# Side-chain swaps in a nanobody against ClpS

The target is the ATP-dependent Clp protease adapter protein ClpS from Pseudomonadota.

Target sequence: MPDEPPVPPVKPPTQPARDGGAGGAVVAERKAQRVKPPSLYQVVLLNDDYTPMEFVVMVLQHYFQRDLETATHIMLKIHHEGRGVCGVYPKDVAATKVELVLAAARRDGHPLQCIMEAA

Starting nanobody, numbered sequentially rather than by an antibody scheme: EVQLVESGGGLVQPGGSLTLSCAASGFTISGKFMAWYRQAPGKKRELVAGIFFRGILYYMDSVKGRFTISRDNAKNSVYLQMNSLRAEDTAVYYCATSLRTDYTLLSLRDDNLLWGQGTLVTVSS

Modelled complex:
Amino acid sequence: MPDEPPVPPVKPPTQPARDGGAGGAVVAERKAQRVKPPSLYQVVLLNDDYTPMEFVVMVLQHYFQRDLETATHIMLKIHHEGRGVCGVYPKDVAATKVELVLAAARRDGHPLQCIMEAA
Amino acid sequence: EVQLVESGGGLVQPGGSLTLSCAASGFTISGKFMAWYRQAPGKKRELVAGIFFRGILYYMDSVKGRFTISRDNAKNSVYLQMNSLRAEDTAVYYCATSLRTDYTLLSLRDDNLLWGQGTLVTVSS
Repeated sequence: MPDEPPVPPVKPPTQPARDGGAGGAVVAERKAQRVKPPSLYQVVLLNDDYTPMEFVVMVLQHYFQRDLETATHIMLKIHHEGRGVCGVYPKDVAATKVELVLAAARRDGHPLQCIMEAA
Repeated sequence: EVQLVESGGGLVQPGGSLTLSCAASGFTISGKFMAWYRQAPGKKRELVAGIFFRGILYYMDSVKGRFTISRDNAKNSVYLQMNSLRAEDTAVYYCATSLRTDYTLLSLRDDNLLWGQGTLVTVSS
């Protein structure tokens, strides 16, 4: 029976590009949805030999709202371990803090390095 | 001429107490970074307690609440009161300061610190 066109329901083949495109788009979207970027990032200061201790402490107090005692602890961790975590933030906040810290360091002539990493 | 001299180490039982003293000569300790480090056999030297700029006190986590660092500017001396001593506190204890005036992170490197000769603390039954 040539009028057995499963074609209207099976004429999805006339739209296999749409179904394929939609299926391909759905698969791509599902894969993209399955690969989520990290929601939080840690901001890290790296040790160098030339940045003043008090500048590091000021950065921690001003940009990361650490009290003096905690800022001193983190500064010592940077010295002893080569790095210290300053705080954990959403990606855009972490990126802004990195830029502000680097700008402040360069303005004052310090080689202090600041990075962000997935938490 | 410039030196730090530690004293007060010895043998003590677990749960006991000791007071370490560090007398400075050739310079004034007022306003300077002053610290106690320790080195147990086979381990790296570690910062135990310190007095930083503006009088900020630091303690490593394992000694916080048991150890107290203090400074007596009139006697040009720093002290470490050690209470509730444990076997893992056994080490040679060193008094240290930085003689660098730039106050960079370099000034905290071991080879830029002035060290005393150390005093042995043994905690054993």

Every structure and every effect on binding described here is a computed estimate, presumably reasonable but not measured.

1. Against the starting design, F52L+Y103S is predicted to give a better binder. In the binder's CDR2, F52 rests against target M75 and L76, whereas the smaller leucine touches only L76. In CDR3, serine gives up the tyrosine's packing on target M53 but keeps the main-chain hydrogen bond to it. Both swaps remove contact, so the contacts do not explain the gain. Both are carried forward.

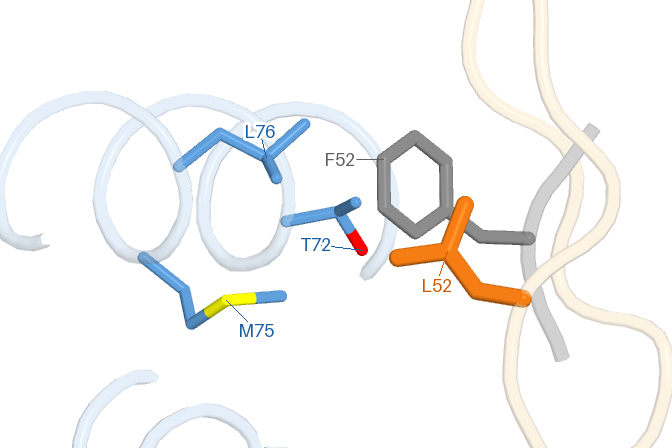
F52L beside target T72, M75 and L76, with the old side chain in gray, the new one in orange and the target's residues in blue. Each close-up shows one of several predicted models, with close polar atoms joined by dashes; the description keeps to bonds found in a majority of the models.

2. The modelled interface after S103Y+D110E is about as stable as that of the best design so far. The restored tyrosine lies against target M53 again, while binder position 110 has no lasting contact with either acid in place. Binder L105 trades target M53 for D48. Unless the swaps offset each other, serine and tyrosine serve about equally at 103, which hints that F52L supplied the earlier gain. Neither swap is kept.

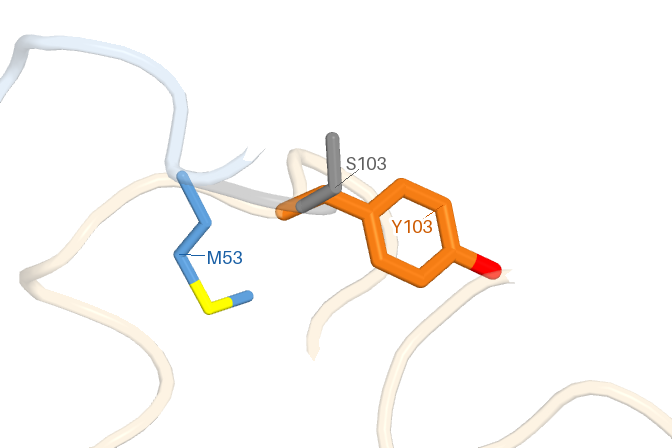
S103Y beside target M53, with the old binder superimposed on the new pose.

3. The T104I+S107H+R109A variant is expected to bind far less strongly than the best design so far. Before the swaps, binder T104 hydrogen-bonds to the backbone of target D49 and touches Y50, binder S107 grazes target M53, and binder R109 forms a salt bridge with target D49. The variant cannot be placed reliably on the target. Losing both the hydroxyl and the positive charge that hold D49 is a likely cause.

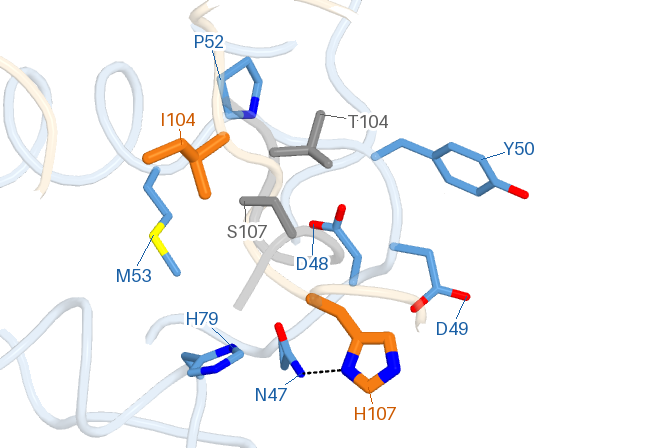
T104I+S107H near target D49, Y50, P52, M53 and H79.

4. Against the best design so far, L52T+L106I is predicted to leave a much poorer binder. Binder L52 normally meets target L76, and binder L106 lies against target D49 while their backbones share a hydrogen bond. The variant's binding mode is too uncertain to read. Both new residues branch at the beta carbon, which may crowd the main chain, but their effects cannot be separated.

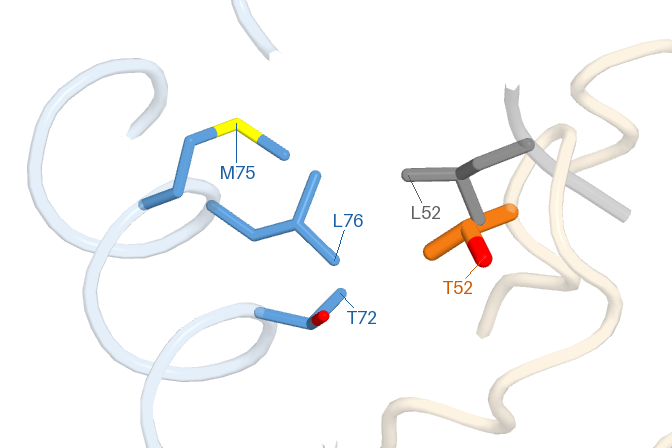
L52T beside target T72, M75 and L76.

5. After S30N+T104S+L105G, the computed interface is far less stable than that of the best design so far. Binder S30, in CDR1, has no regular partner, but binder T104 engages target D49 and Y50, and binder L105 nestles against target M53 and M75. No dependable arrangement emerges for the variant. Glycine removes a hydrophobic side chain and serine a methyl group, which together could loosen the hold of CDR3.

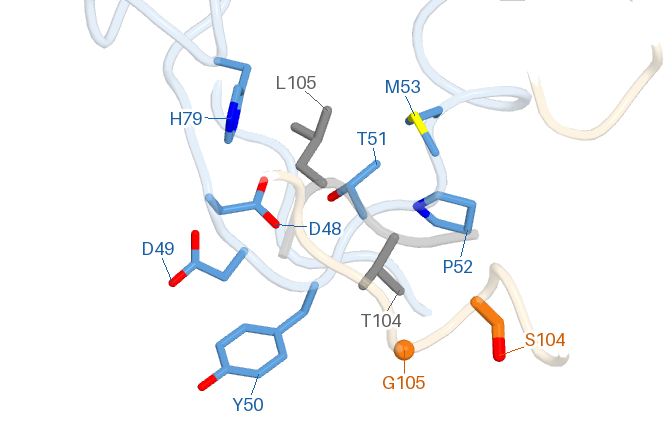
T104S+L105G near target D49, Y50, T51, M53 and H79, with the variant superimposed on the earlier design's pose.

6. The L99R+S103Y+L106G variant is predicted to bind far more strongly than the best design so far. Glycine at binder 106 keeps the main-chain hydrogen bond to target D49 and removes a greasy side chain from beside that acid. Binder Y103 regains its packing on target M53, and position 99 makes no persistent contact before or after. Nearby, binder T104 now reaches target T51 and P52, and binder L105 shifts from target M53 to V56. Glycine's flexibility may let the loop settle more closely, although no variant tests it alone. All three swaps are carried forward.

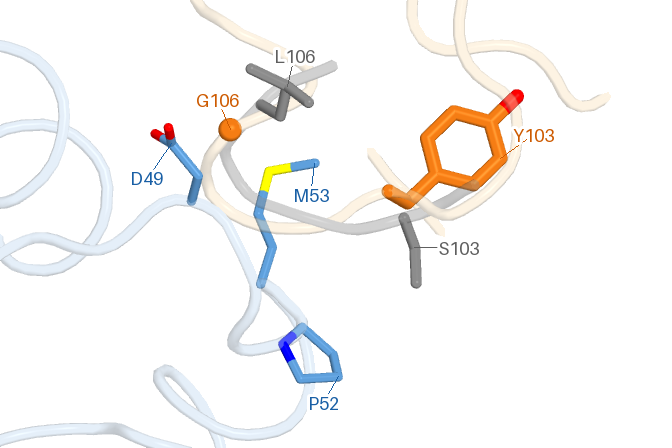
S103Y+L106G beside target D49, P52 and M53.

7. Compared with the best design so far, L105N+S107V is predicted to make a much poorer binder. Asparagine at binder 105 keeps the backbone bonds to target T51 and H79 and adds hydrogen bonds to D48 and H79, but loses the leucine's contact with V56 and M75. Binder V107 presses on target M53, which serine only brushed, while binder Y103 and T104 lose packing. The added polar bonds apparently do not repay the lost hydrophobic contact.

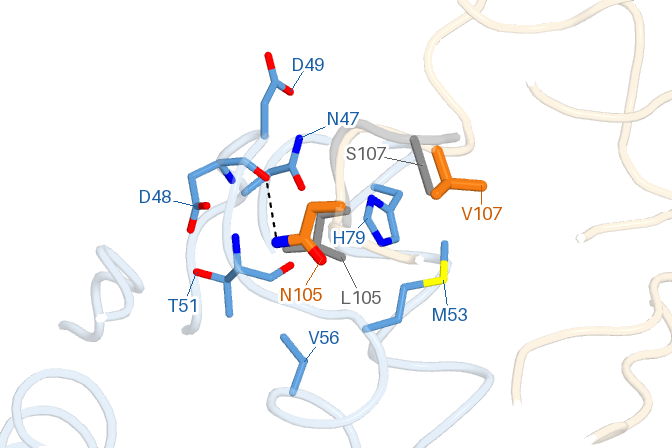
L105N+S107V among target D48, T51, M53, V56 and H79.

8. The modelled interface after T101D+Y103H+D110E is more stable than that of the best design so far. Histidine at binder 103 keeps the main-chain bond to target M53 without the tyrosine's side-chain packing. Binder positions 101 and 110 have no settled contact with the target in either form. The contacts offer no reason for the improvement, and no single swap can be credited. All three are carried forward.

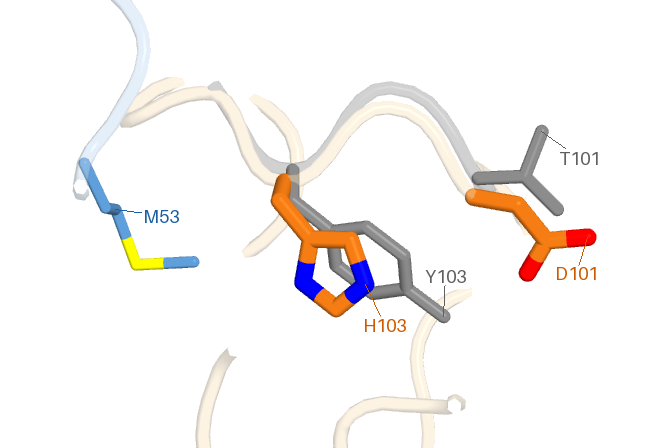
T101D+Y103H, shown with target M53.

9. The R54L+T104N+L105G variant is expected to bind far more weakly than the best design so far. The swaps remove the charge with which binder R54 pairs with target E54, the threonine that fits along target D49 to P52, and the leucine that reaches target V56 and M75. The variant has no trustworthy placement, perhaps because several anchors change at once.

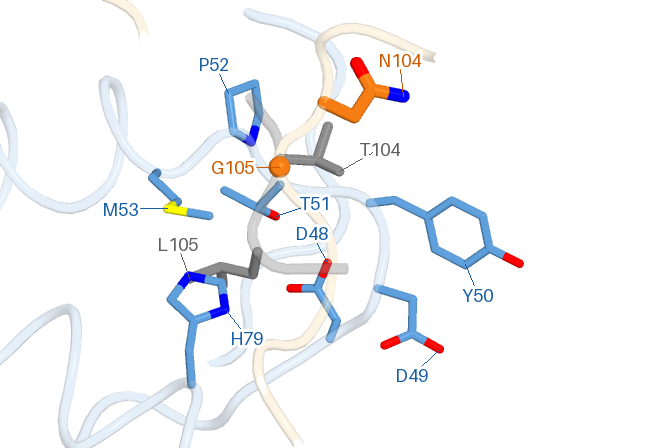
T104N+L105G near target D49, Y50, T51, P52 and H79.

10. Against the best design so far, I56V+L105I+S107T is predicted to give a much poorer binder. Valine at binder 56 still touches target L68, and threonine at 107 leans more fully on target M53. Isoleucine at binder 105 keeps target V56 and adds packing on T51 and H79, but loses M75 and the backbone hydrogen bond to H79. This suggests that the site needs the shape of leucine as well as its hydrophobicity, though the other swaps may contribute.

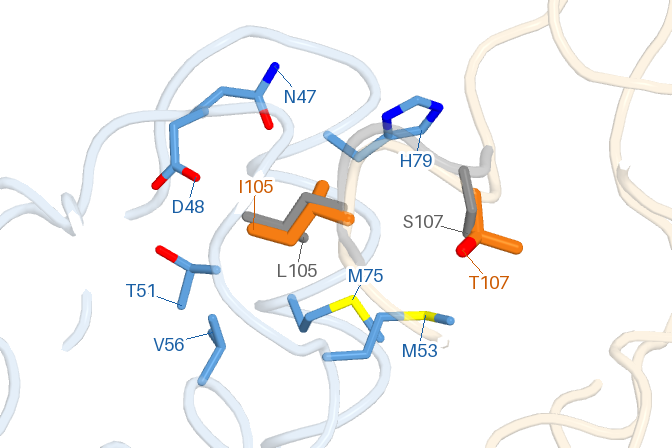
L105I+S107T among target T51, M53, V56, M75 and H79.

11. After D101T+H103Y+G106S, the predicted interface is far less stable than that of the best design so far. The first two swaps undo part of design 8, with binder 101 still unengaged and 103 still bonded to the backbone of target M53. Serine at binder 106 touches target D49 and hydrogen-bonds to its backbone, but the glycine's bond between the two main chains is gone. Binder T104 also loses target P52. A poorer seating of CDR3 may outweigh the packing gained on target N47, T72 and L76.

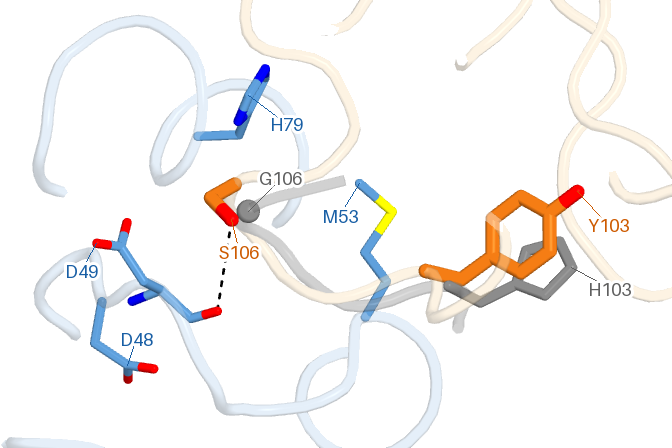
H103Y+G106S beside target D48, D49, M53 and H79.

12. The F53E+H103I+R109N variant is computed to bind far less strongly than the best design so far. The ring of binder F53 covers target M53, E54 and V57, whereas glutamate brings a negative charge up to E54. Asparagine at binder 109 reduces the salt bridge with target D49 to a hydrogen bond. The bridges from binder R54 and K64 to target E54 and E69 also disappear, as does a hydrogen bond to target H73. Repulsion and lost charge pairs probably outweigh new packing, such as that of binder I103 on target M53.

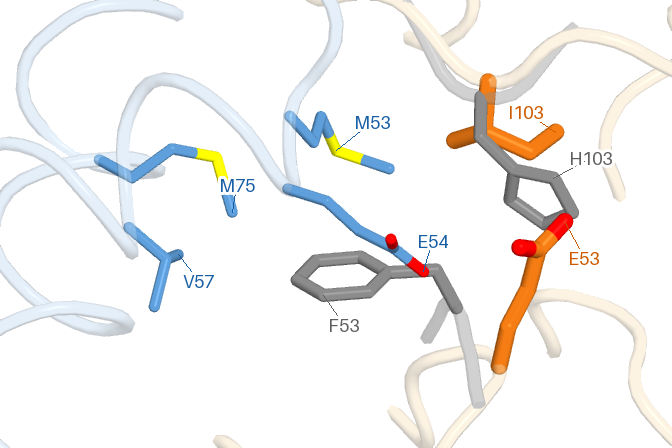
F53E+H103I beside target M53, E54, V57 and M75.

13. Relative to the best design so far, R54G+T104S is predicted to leave a poorer binder. Glycine at binder 54 forfeits both the packing and the salt bridge with target E54, although binder H103 now touches that glutamate and hydrogen-bonds to it. Serine at binder 104 preserves the contacts with target D49 and Y50 but, lacking the methyl group, loses T51 and P52. Either loss could account for the decline.

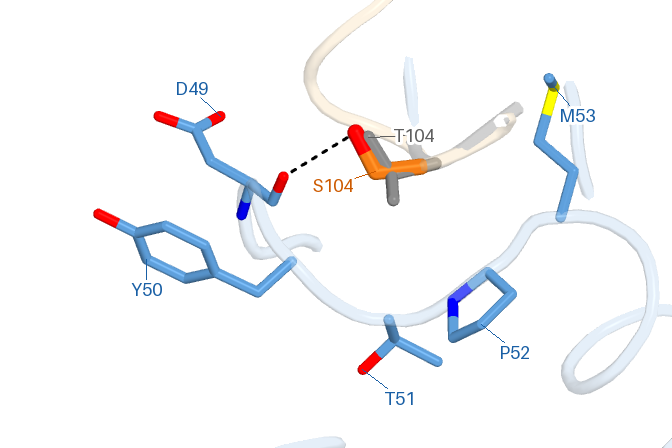
T104S along target D49, Y50, T51, P52 and M53.

14. The modelled interface after F53Y+H103I is far less stable than that of the best design so far. Tyrosine at binder 53 covers target M53, E54 and V57 just as phenylalanine does. Isoleucine at binder 103 keeps the backbone bond to target M53 and adds packing. These contacts leave the loss unexplained. A partly buried hydroxyl or a beta-branched residue in the loop might be costly.

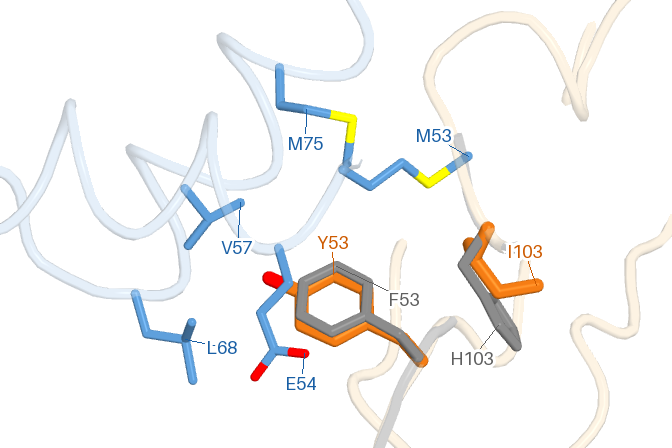
F53Y+H103I near target M53, E54, V57, L68 and M75.

15. The F53K+H103V+T104L variant is expected to bind much more weakly than the best design so far. Lysine replaces the ring that covers target M53 and V57, valine adds branching next to the backbone bond with M53, and leucine lacks the hydroxyl that bonds to target D49. Each is a possible liability, but the variant's position on the target is too uncertain to reveal new contacts.

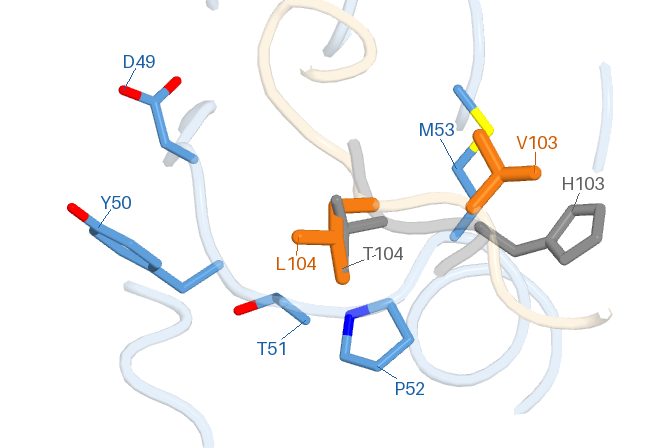
H103V+T104L near target D49, Y50, T51, P52 and M53.

16. Against the best design so far, R54G+T104S+D111G is predicted to give a much poorer binder. As in design 13, the salt bridge to target E54 and the threonine's packing on target T51 and P52 are lost, and binder H103 picks up E54. Only D111G separates the two designs, so it appears to deepen the loss. Neither residue at binder 111 holds on to the target, and the aspartate may instead support the shape of CDR3.

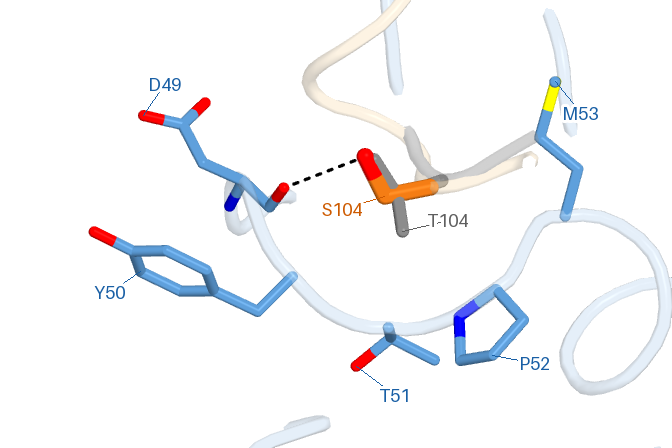
T104S beside the target stretch from D49 to M53.

17. After H103N+T104S+G106K, the computed interface is far less stable than that of the best design so far. Binder positions 103 and 104 let go of the target, and lysine at 106 merely skims target E54 where glycine was bonded to D49. Binder L105 loses target V56, and framework L47 loses target L76. The loop seems to be displaced, possibly because lysine cannot fit where glycine sat.

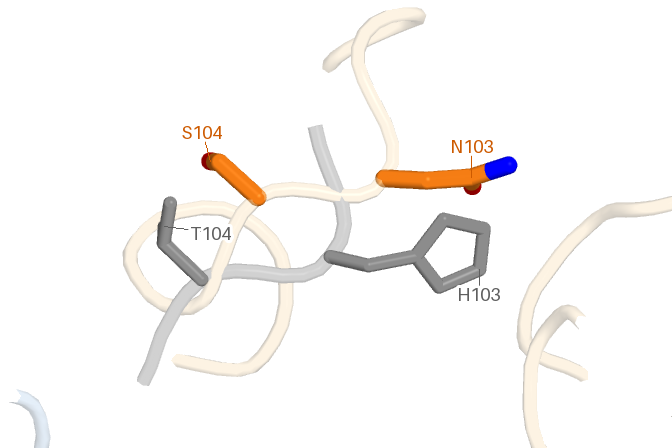
H103N+T104S, with the old binder superimposed on the new pose.

18. The L108F+R109S variant is predicted to bind far less strongly than the best design so far. Phenylalanine at binder 108 keeps the leucine's contacts with target M53 and H79 and extends to M75 and L76. Serine at binder 109 only brushes target D49 and H79, so the salt bridge to D49 is gone. That loss is the likelier cause and agrees with designs 3 and 12, although crowding by the larger ring cannot be excluded.

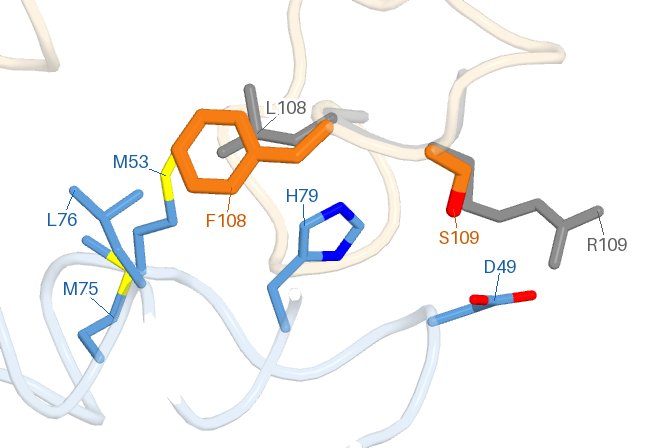
L108F+R109S among target D49, M53, M75, L76 and H79.

The best design overall is design 8, which differs from the start by F52L+L99R+T101D+Y103H+L106G+D110E. It is predicted to bind far better than the starting nanobody, and its interface is modelled with confidence.

Final sequence: EVQLVESGGGLVQPGGSLTLSCAASGFTISGKFMAWYRQAPGKKRELVAGILFRGILYYMDSVKGRFTISRDNAKNSVYLQMNSLRAEDTAVYYCATSRRDDHTLGSLREDNLLWGQGTLVTVSS

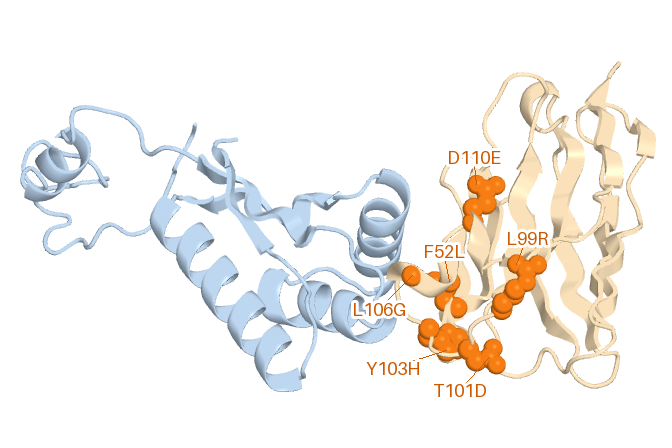
The final complex, with the target in pale blue, the binder in pale orange and the side chains that differ from the start as orange spheres.

The predictions favor a binder whose CDR3 lies closely along target D49 to M53, held by main-chain hydrogen bonds from binder positions 103, 105 and 106. Because the swaps come in groups, the preferences at single positions are inferences. Threonine suits 104, offering a hydroxyl to the backbone of target D49 and packing against Y50, T51 and P52. Leucine suits 105, where it reaches target V56 and M75, and glycine is favored at 106. Histidine, tyrosine and serine are all tolerated at 103, while binder L108 holds target M53 and H79.

Around this loop, the favored design sets binder F53 against target M53, E54 and V57, and binder L47, I56 and Y58 along the helical stretch from target L68 to L76. Positive side chains answer the target's acids, with binder R54, K64 and R109 paired with target E54, E69 and D49 respectively.

The predictions argue against removing either of those arginines, placing an acid next to target E54, replacing binder T104 or L105 even with close relatives, restoring a side chain at 106 or putting glycine at 111. Beta-branched residues at 103 appear only in poorer designs. Extra contacts alone are a poor guide on this target, where the favored combination is a closely seated loop, well-fitted hydrophobic side chains and intact charge pairs.